Side-chain replacements in a minibinder against dihydroneopterin aldolase

A proline in a loop of dihydroneopterin aldolase marks the site considered here. Leucines beside it form a hydrophobic patch, and the surrounding surface is rich in aspartate and glutamate. Every structure and binding outcome below comes from computation rather than experiment.

Target sequence: MSTVNTLPITDRRFLLQGLDVMVRIGIYDAERLAPQRVIIDVELVLDADSAPQADDVNETLNYDLIRNTVMDIVSRQHFDLQETLARALFDDLALLPDVTGLRVRTAKPDAYDDCETIAYQLSSFD

Starting binder, 63 residues: SDNLTPEERRRERRYYRRILEVRALILMRLIRLARNDPGGAAVVERMVAAYRRFNAWIRERYR

A model of the two together, with the target as the first chain:
Amino acid sequence: MSTVNTLPITDRRFLLQGLDVMVRIGIYDAERLAPQRVIIDVELVLDADSAPQADDVNETLNYDLIRNTVMDIVSRQHFDLQETLARALFDDLALLPDVTGLRVRTAKPDAYDDCETIAYQLSSFD
Amino acid sequence: SDNLTPEERRRERRYYRRILEVRALILMRLIRLARNDPGGAAVVERMVAAYRRFNAWIRERYR
Repeated sequence: MSTVNTLPITDRRFLLQGLDVMVRIGIYDAERLAPQRVIIDVELVLDADSAPQADDVNETLNYDLIRNTVMDIVSRQHFDLQETLARALFDDLALLPDVTGLRVRTAKPDAYDDCETIAYQLSSFD
Repeated sequence: SDNLTPEERRRERRYYRRILEVRALILMRLIRLARNDPGGAAVVERMVAAYRRFNAWIRERYR
């Protein structure tokens, strides 16, 4: 039986990119009085063998869970550090099924007027 | 071990994925509730470990 000559697919990811949310975060007095913009990016690497075999939402991870998990965490509490927020996001998102790799990035785009942002990232893969 | 048709294997994997999604949401809630209770936190950590072993077992079974 002959082999179909196509490029192999070795990587599957869902990407939640540029989620713009208001978060209570930071250690300064002004930051404790009001929320600020935080940009959140999530990359979920999915088990290649979990790819849907039909055009059916029941054959794949429900990706609404990605955004809904993020929104639940960011609304929950004041975070002193981006590191604490990123860890909370990472630990919850890592529980989603079919996930074999995870990258989370948080950014405070309004922290400085002379650079685009200050960001923090956690990743389980290169 | 492979008494299942390919269609039956896909159906089983869909079923387990649904269960794992629900369990993940429950664990996320339990972690929050146990945050400041060391005894509860230890129990939740064991539940997360068991969940991860189950998730890995399913992944290998339907590889």

The binder's first helix supplies most of the interface. Its Arg13, Arg14 and Arg17 face acidic and polar target residues, Glu21 lies among target Leu61, Leu65 and Pro97, and Met28 reaches target Leu95 and Leu96. Binder Tyr51 also meets Leu95, from the second helix. Each round starts from the best design so far and is judged against it, and replacements are carried forward only if they improve on it.

Round 1. Following A24I, the target is predicted to be bound worse than by the starting design. Binder Ala24, in the first helix, rests against target Leu95, whereas the isoleucine variant cannot be placed reliably on the target. A larger, β-branched side chain probably does not fit this close approach, and alanine stays.

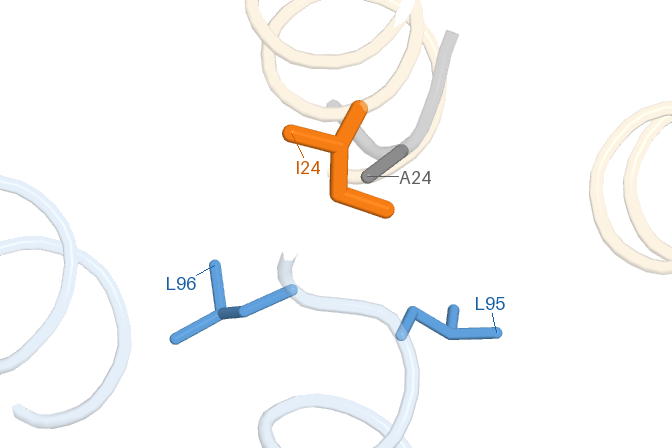
A24I beside target Leu95 and Leu96, with the old side chain gray, the new one orange and target residues blue. Each close-up shows one of several predicted models, with close polar atoms joined by dashes; a bond that most other predictions lack is treated as absent in the text.

Round 2. The expected effect of E21Y with R59K is that binding gets weaker. Besides its hydrophobic contacts, binder Glu21 hydrogen-bonds to the backbone of target Asn62, while Arg59 in the second helix lies against target Asp47. The variant gives no trustworthy complex, so neither replacement can be singled out, and both are dropped.

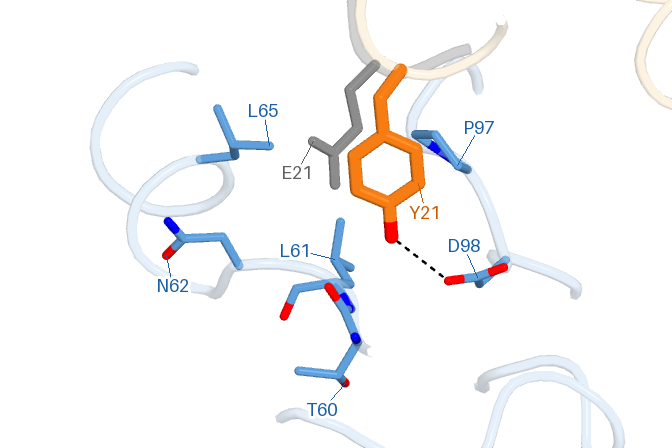
E21Y among target Leu61, Asn62, Leu65 and Pro97.

Round 3. Applied to the best design so far, N36D with N55Q is predicted to be binding-neutral. Binder position 36, in a loop, makes no lasting contact with either side chain. Position 55, in the second helix, only grazes the region of target Leu96 and Pro97 before and after. Little changes at the interface, and the pair is not kept.

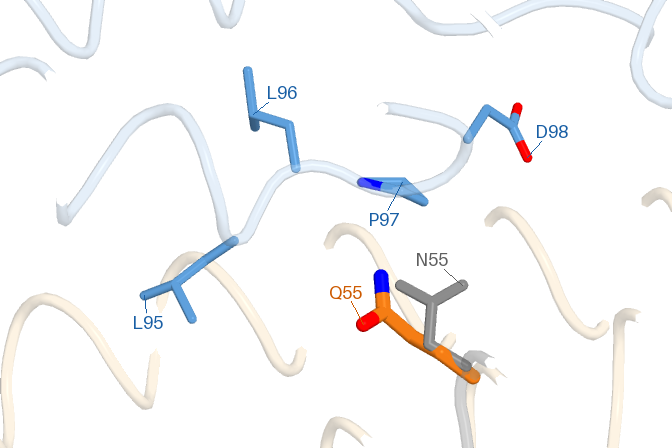
N55Q near target Leu95, Leu96, Pro97 and Asp98.

Round 4. What L25I with N55H produces in the model is essentially unaltered binding. Leu25 in the binder's first helix sits against target Leu65, which isoleucine scarcely reaches. His55, however, settles against target Pro97 and hydrogen-bonds to Asp98. Gains and losses may cancel, and the starting design stands.

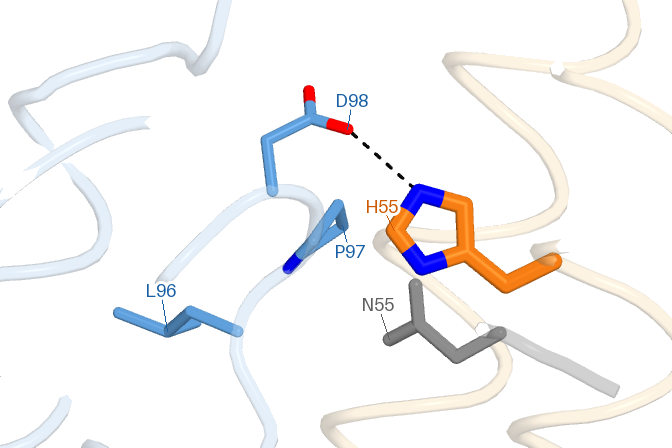
N55H near target Leu96, Pro97 and Asp98.

Round 5. Following E21S and R63V, the target is expected to be bound less well. The binder's terminal Arg63 only brushes target Asp49, so suspicion falls on position 21, where serine is probably too short to reproduce the contacts of glutamate. There is no dependable structure to confirm this, and neither replacement is kept.

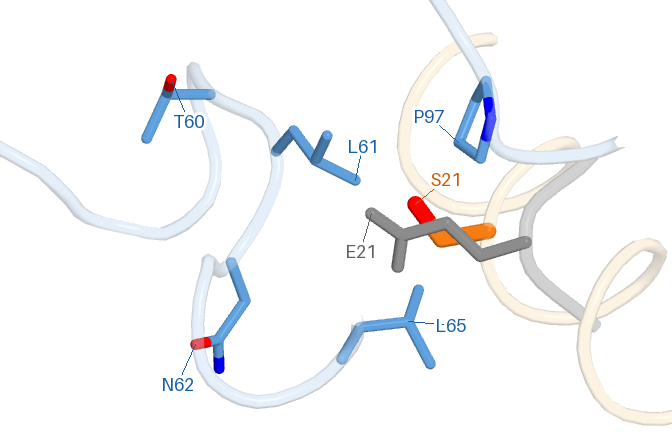
E21S among target Leu61, Asn62, Leu65 and Pro97.

Round 6. The predicted effect of L25N with N55H is weaker binding, and the bound arrangement is uncertain. Since His55 is tolerated in round 4, Asn25 is the likelier cause: a polar amide is a poor partner for target Leu65. The pair is set aside.

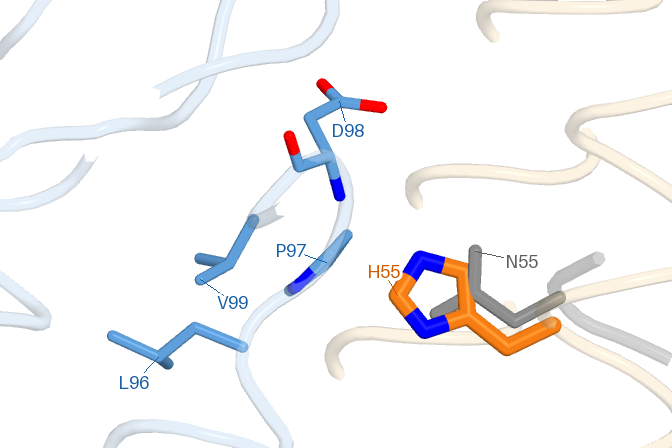
N55H beside target Leu96, Pro97, Asp98 and Val99.

Round 7. Applied together, R17H and E21W are computed to disfavor binding. Binder Arg17 forms a salt bridge with target Asp98 and hydrogen-bonds to the backbone of Ser50 and Glu59. Histidine is shorter and mostly uncharged, while tryptophan may crowd the space around position 21. Either could explain the loss, but the new contacts cannot be read with confidence. Both are dropped.

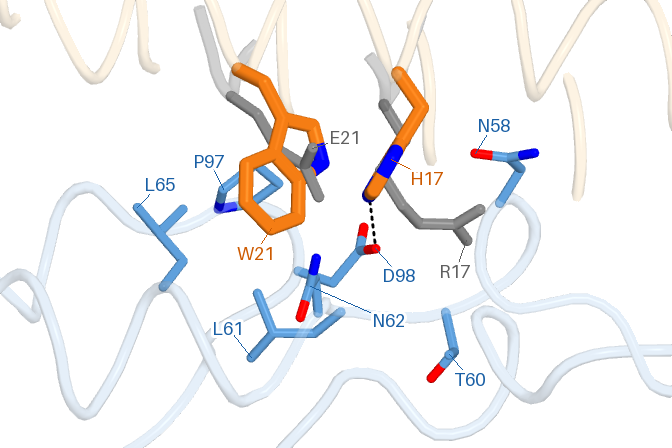
R17H and E21W near target Thr60, Leu61, Asn62, Leu65, Pro97 and Asp98.

Round 8. What R32K with R52L produces is weaker predicted binding. Arg32, late in the binder's first helix, forms a salt bridge with target Asp72 but also lies against the like-charged Arg76. Arg52, in the second helix, skims target Ala94 and Leu95. The variant has no convincing placement, and the old contacts do not settle the cause. Neither replacement is retained.

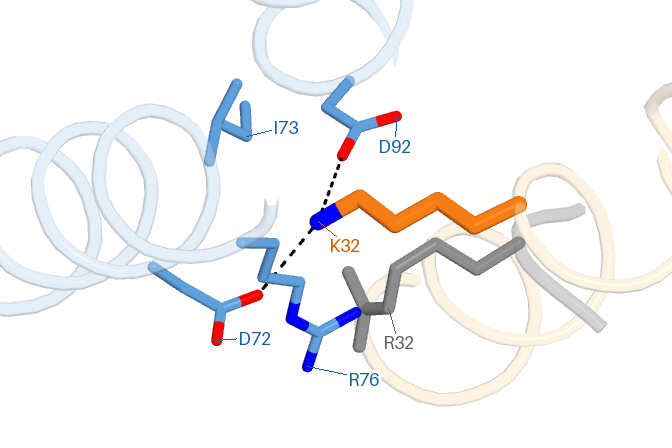
R32K near target Asp72, Ile73, Arg76 and Asp92.

Round 9. Following R32W, the target is predicted to be bound better. The binder gives up its salt bridge to target Asp72, but it no longer holds a positive charge beside Arg76, and the indole lies against Arg76 and Gln77. Aromatic rings pair well with guanidinium groups, so this packing and the relief of repulsion plausibly outweigh the loss. Trp32 is carried forward.

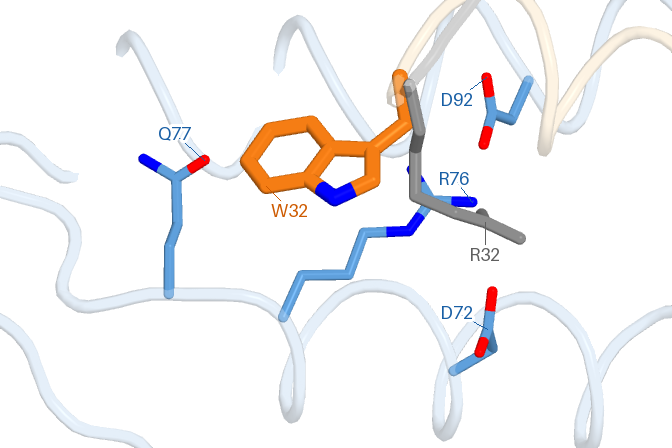
R32W near target Asp72, Arg76, Gln77 and Asp92.

Round 10. The expected effect of Y51H is that binding gets neither stronger nor weaker. Like tyrosine, histidine rests on target Leu95 and hydrogen-bonds to its backbone, so the smaller ring appears to do the same job. Elsewhere, target Asp47 exchanges a salt bridge with binder Arg59 for one with Arg13. The best design so far is unchanged.

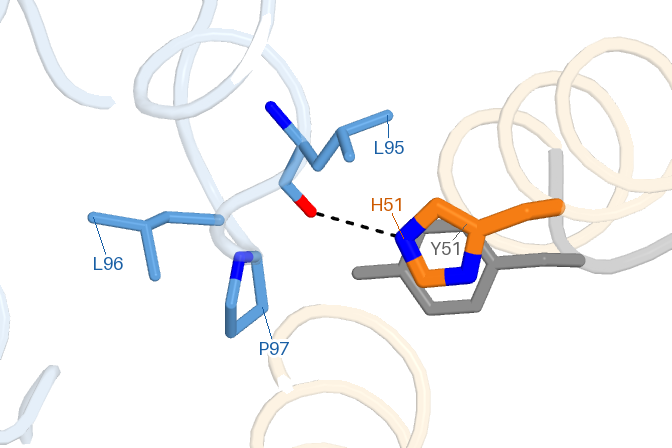
Y51H beside target Leu95, Leu96 and Pro97.

Round 11. Applied to the Trp32 design, R14A with L20A favors binding in the model. Both lie in the binder's first helix. Ala14 still touches target Asn58 but loses arginine's salt bridge to Glu59, and Ala20 meets target Pro97 as leucine does. The contacts do not explain the gain, though smaller side chains might let the helix seat more comfortably. Both are carried forward, with their separate contributions unknown.

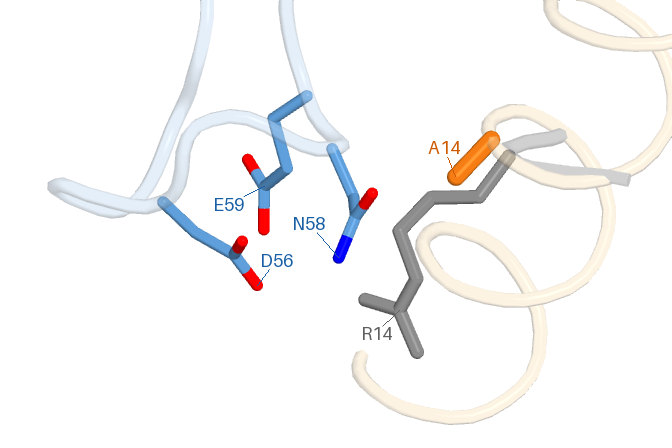
R14A near target Asp56, Asn58 and Glu59.

Round 12. What M28I produces is weaker computed binding. Binder Met28 spans target Thr69, Asp92, Leu95 and Leu96, whereas isoleucine retains only Asp92 and Leu95. The long, flexible methionine seems to reach into a space that a shorter, branched side chain cannot fill, and it stays.

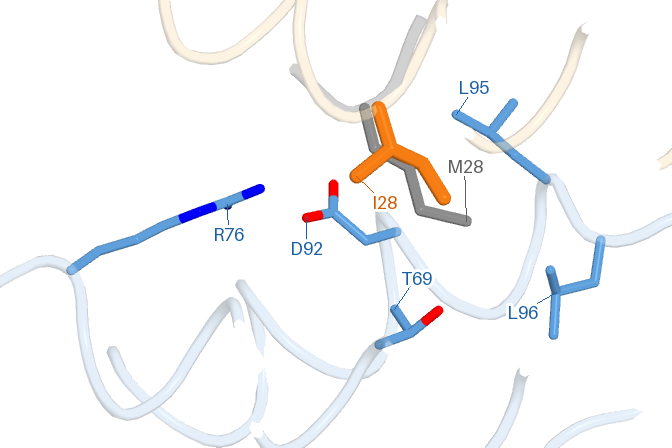
M28I among target Thr69, Arg76, Asp92, Leu95 and Leu96.

Round 13. Following M28I with Y51M, the target is predicted to be bound far worse. Binder Ile28 now packs only against target Asp92, although its backbone hydrogen-bonds to Arg76. Met51 still touches target Leu95 but loses the hydrogen bond to its backbone. Comparison with round 12 suggests that Y51M adds to the damage, perhaps through that missing bond. The pair is dropped.

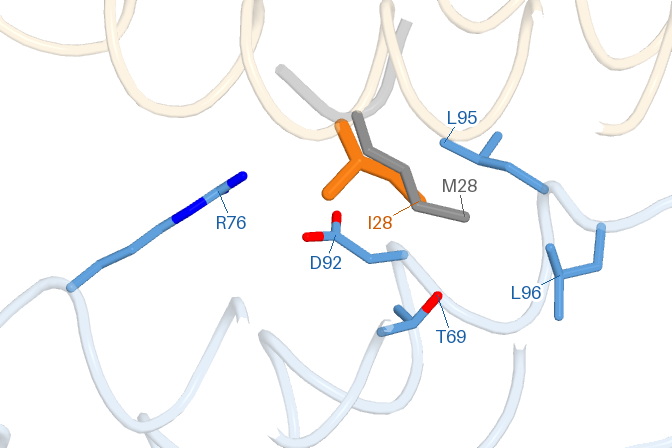
M28I, here combined with Y51M, near target Thr69, Arg76, Asp92 and Leu95.

Round 14. The expected effect of M28W is that binding gets much weaker. No credible complex emerges, but a rigid indole is probably too bulky for the space between target Thr69 and Leu95. Taken with the isoleucine result, this suggests that shape matters here as well as hydrophobicity. Met28 remains.

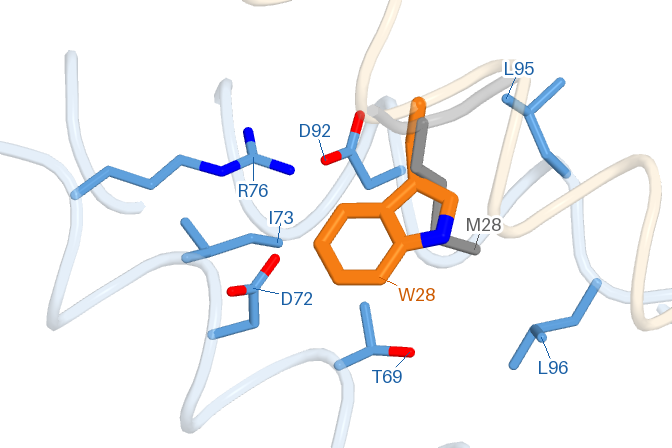
M28W among target Thr69, Asp72, Arg76, Asp92, Leu95 and Leu96.

Round 15. Applied to the best design so far, E21T with R52M is predicted to disfavor binding. Binder Thr21 keeps target Leu65 but loses Leu61, Pro97 and the hydrogen bond to Asn62. Nearby, binder Arg18 loses its hydrogen bonds to the backbone of target Val57 and Thr60. Position 52 remains marginal, so the short threonine is the more plausible cause. Neither is kept.

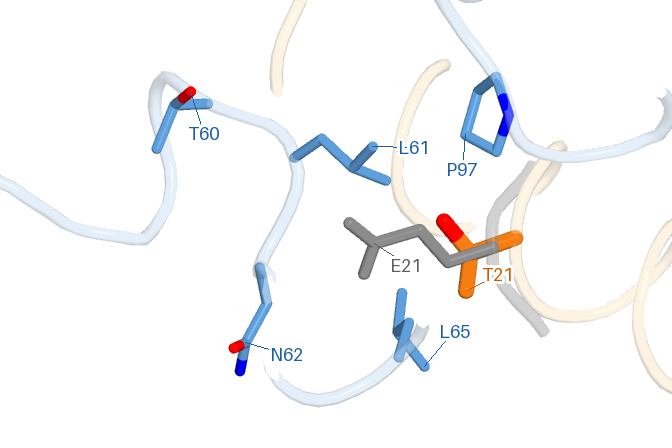
E21T among target Thr60, Leu61, Asn62, Leu65 and Pro97.

Round 16. What E21R with L27F produces is far weaker predicted binding. Leu27, in the binder's first helix, has only glancing contact with target Leu95. Arginine at position 21 reverses the charge and puts hydrogen-bond donors where glutamate offers acceptors to the target backbone. That may be the larger problem, but the variant's placement is too uncertain to exclude Phe27. Both are dropped.

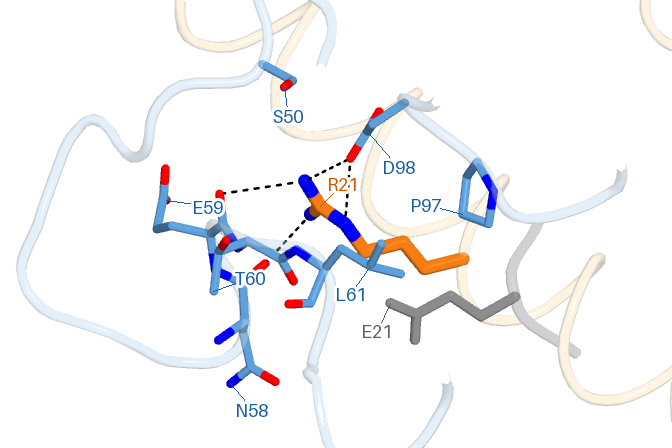
E21R near target Glu59, Thr60, Leu61, Pro97 and Asp98.

Round 17. Following I31R with Y51H, the target is expected to be bound better. Ile31, in the binder's first helix, hardly reaches target Leu95, whereas arginine forms a salt bridge with Asp92 and hydrogen-bonds to the backbone of Asp91. His51 preserves tyrosine's contacts, and binder Arg13 gains salt bridges to target Asp47 and Asp98. Because Y51H alone is neutral in round 10, on an earlier design, Arg31 probably supplies the gain. Both are carried forward.

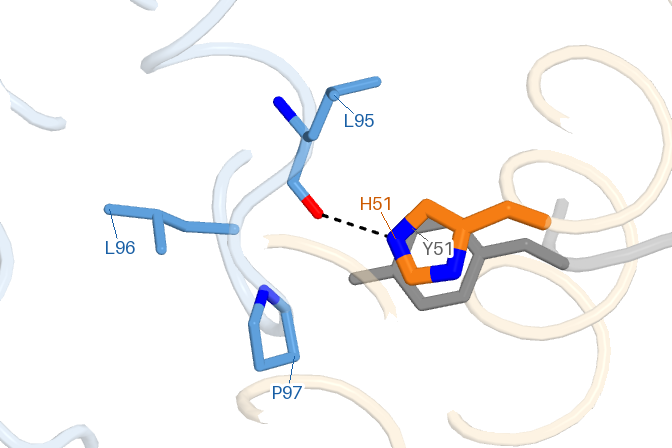
Y51H, here combined with I31R, beside target Leu95, Leu96 and Pro97.

Round 18. The predicted effect of R13K with E21T is that binding gets weaker. Binder Lys13 keeps the hydrogen bond to the backbone of target Asp49 but loses the salt bridges to Asp47 and Asp98, which arginine's broad guanidinium seems better able to span. Thr21 again retains only target Leu65, and binder Arg18 again loses its hydrogen bonds. Both replacements may contribute, and neither is kept.

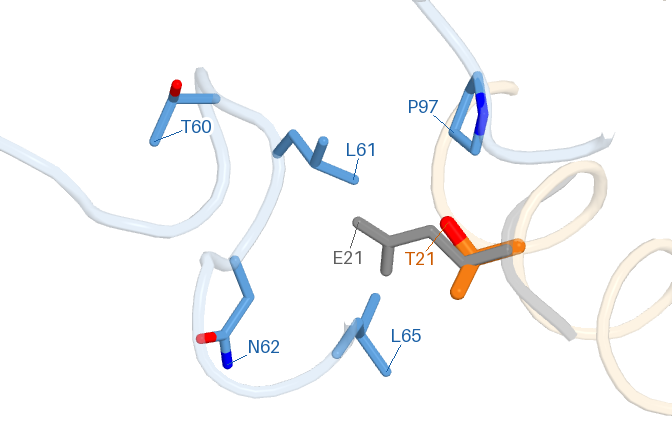
E21T, here combined with R13K, among target Leu61, Asn62, Leu65 and Pro97.

The best design overall is that of round 17, which carries R14A, L20A, I31R, R32W and Y51H. It is predicted to bind far better than the start, and its interface is modelled with confidence.

Final sequence: SDNLTPEERRRERAYYRRIAEVRALILMRLRWLARNDPGGAAVVERMVAAHRRFNAWIRERYR

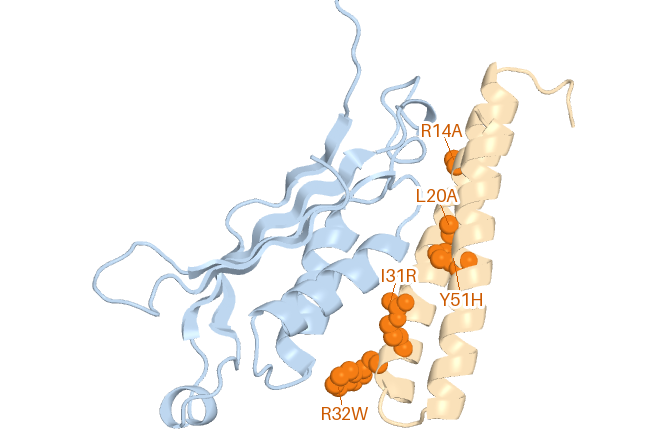
The whole final complex, with the target pale blue, the binder pale orange and side chains that differ from the start as orange spheres.

The predictions favor a binder helix that fits closely over the target's leucines and Pro97. At its center they favor Glu21, which combines packing with a hydrogen bond to the backbone of target Asn62, along with a small Ala24, a hydrophobic residue at 25 and a flexible Met28. Every variant lacking Glu21 fares worse, although each also carries another replacement. In the second helix, position 51 suits a ring that can both rest on target Leu95 and hydrogen-bond to its backbone, as tyrosine and histidine do.

Around this center, the predictions favor binder arginines at 13, 17 and 31 facing target aspartates, tryptophan at 32 against target Arg76, and alanines at 14 and 20 taken as a pair. They argue against added bulk at 24, a branched or bulky side chain at 28, and a positive charge at 32. Less directly, they also argue against short, aromatic or positive residues at 21 and a polar one at 25.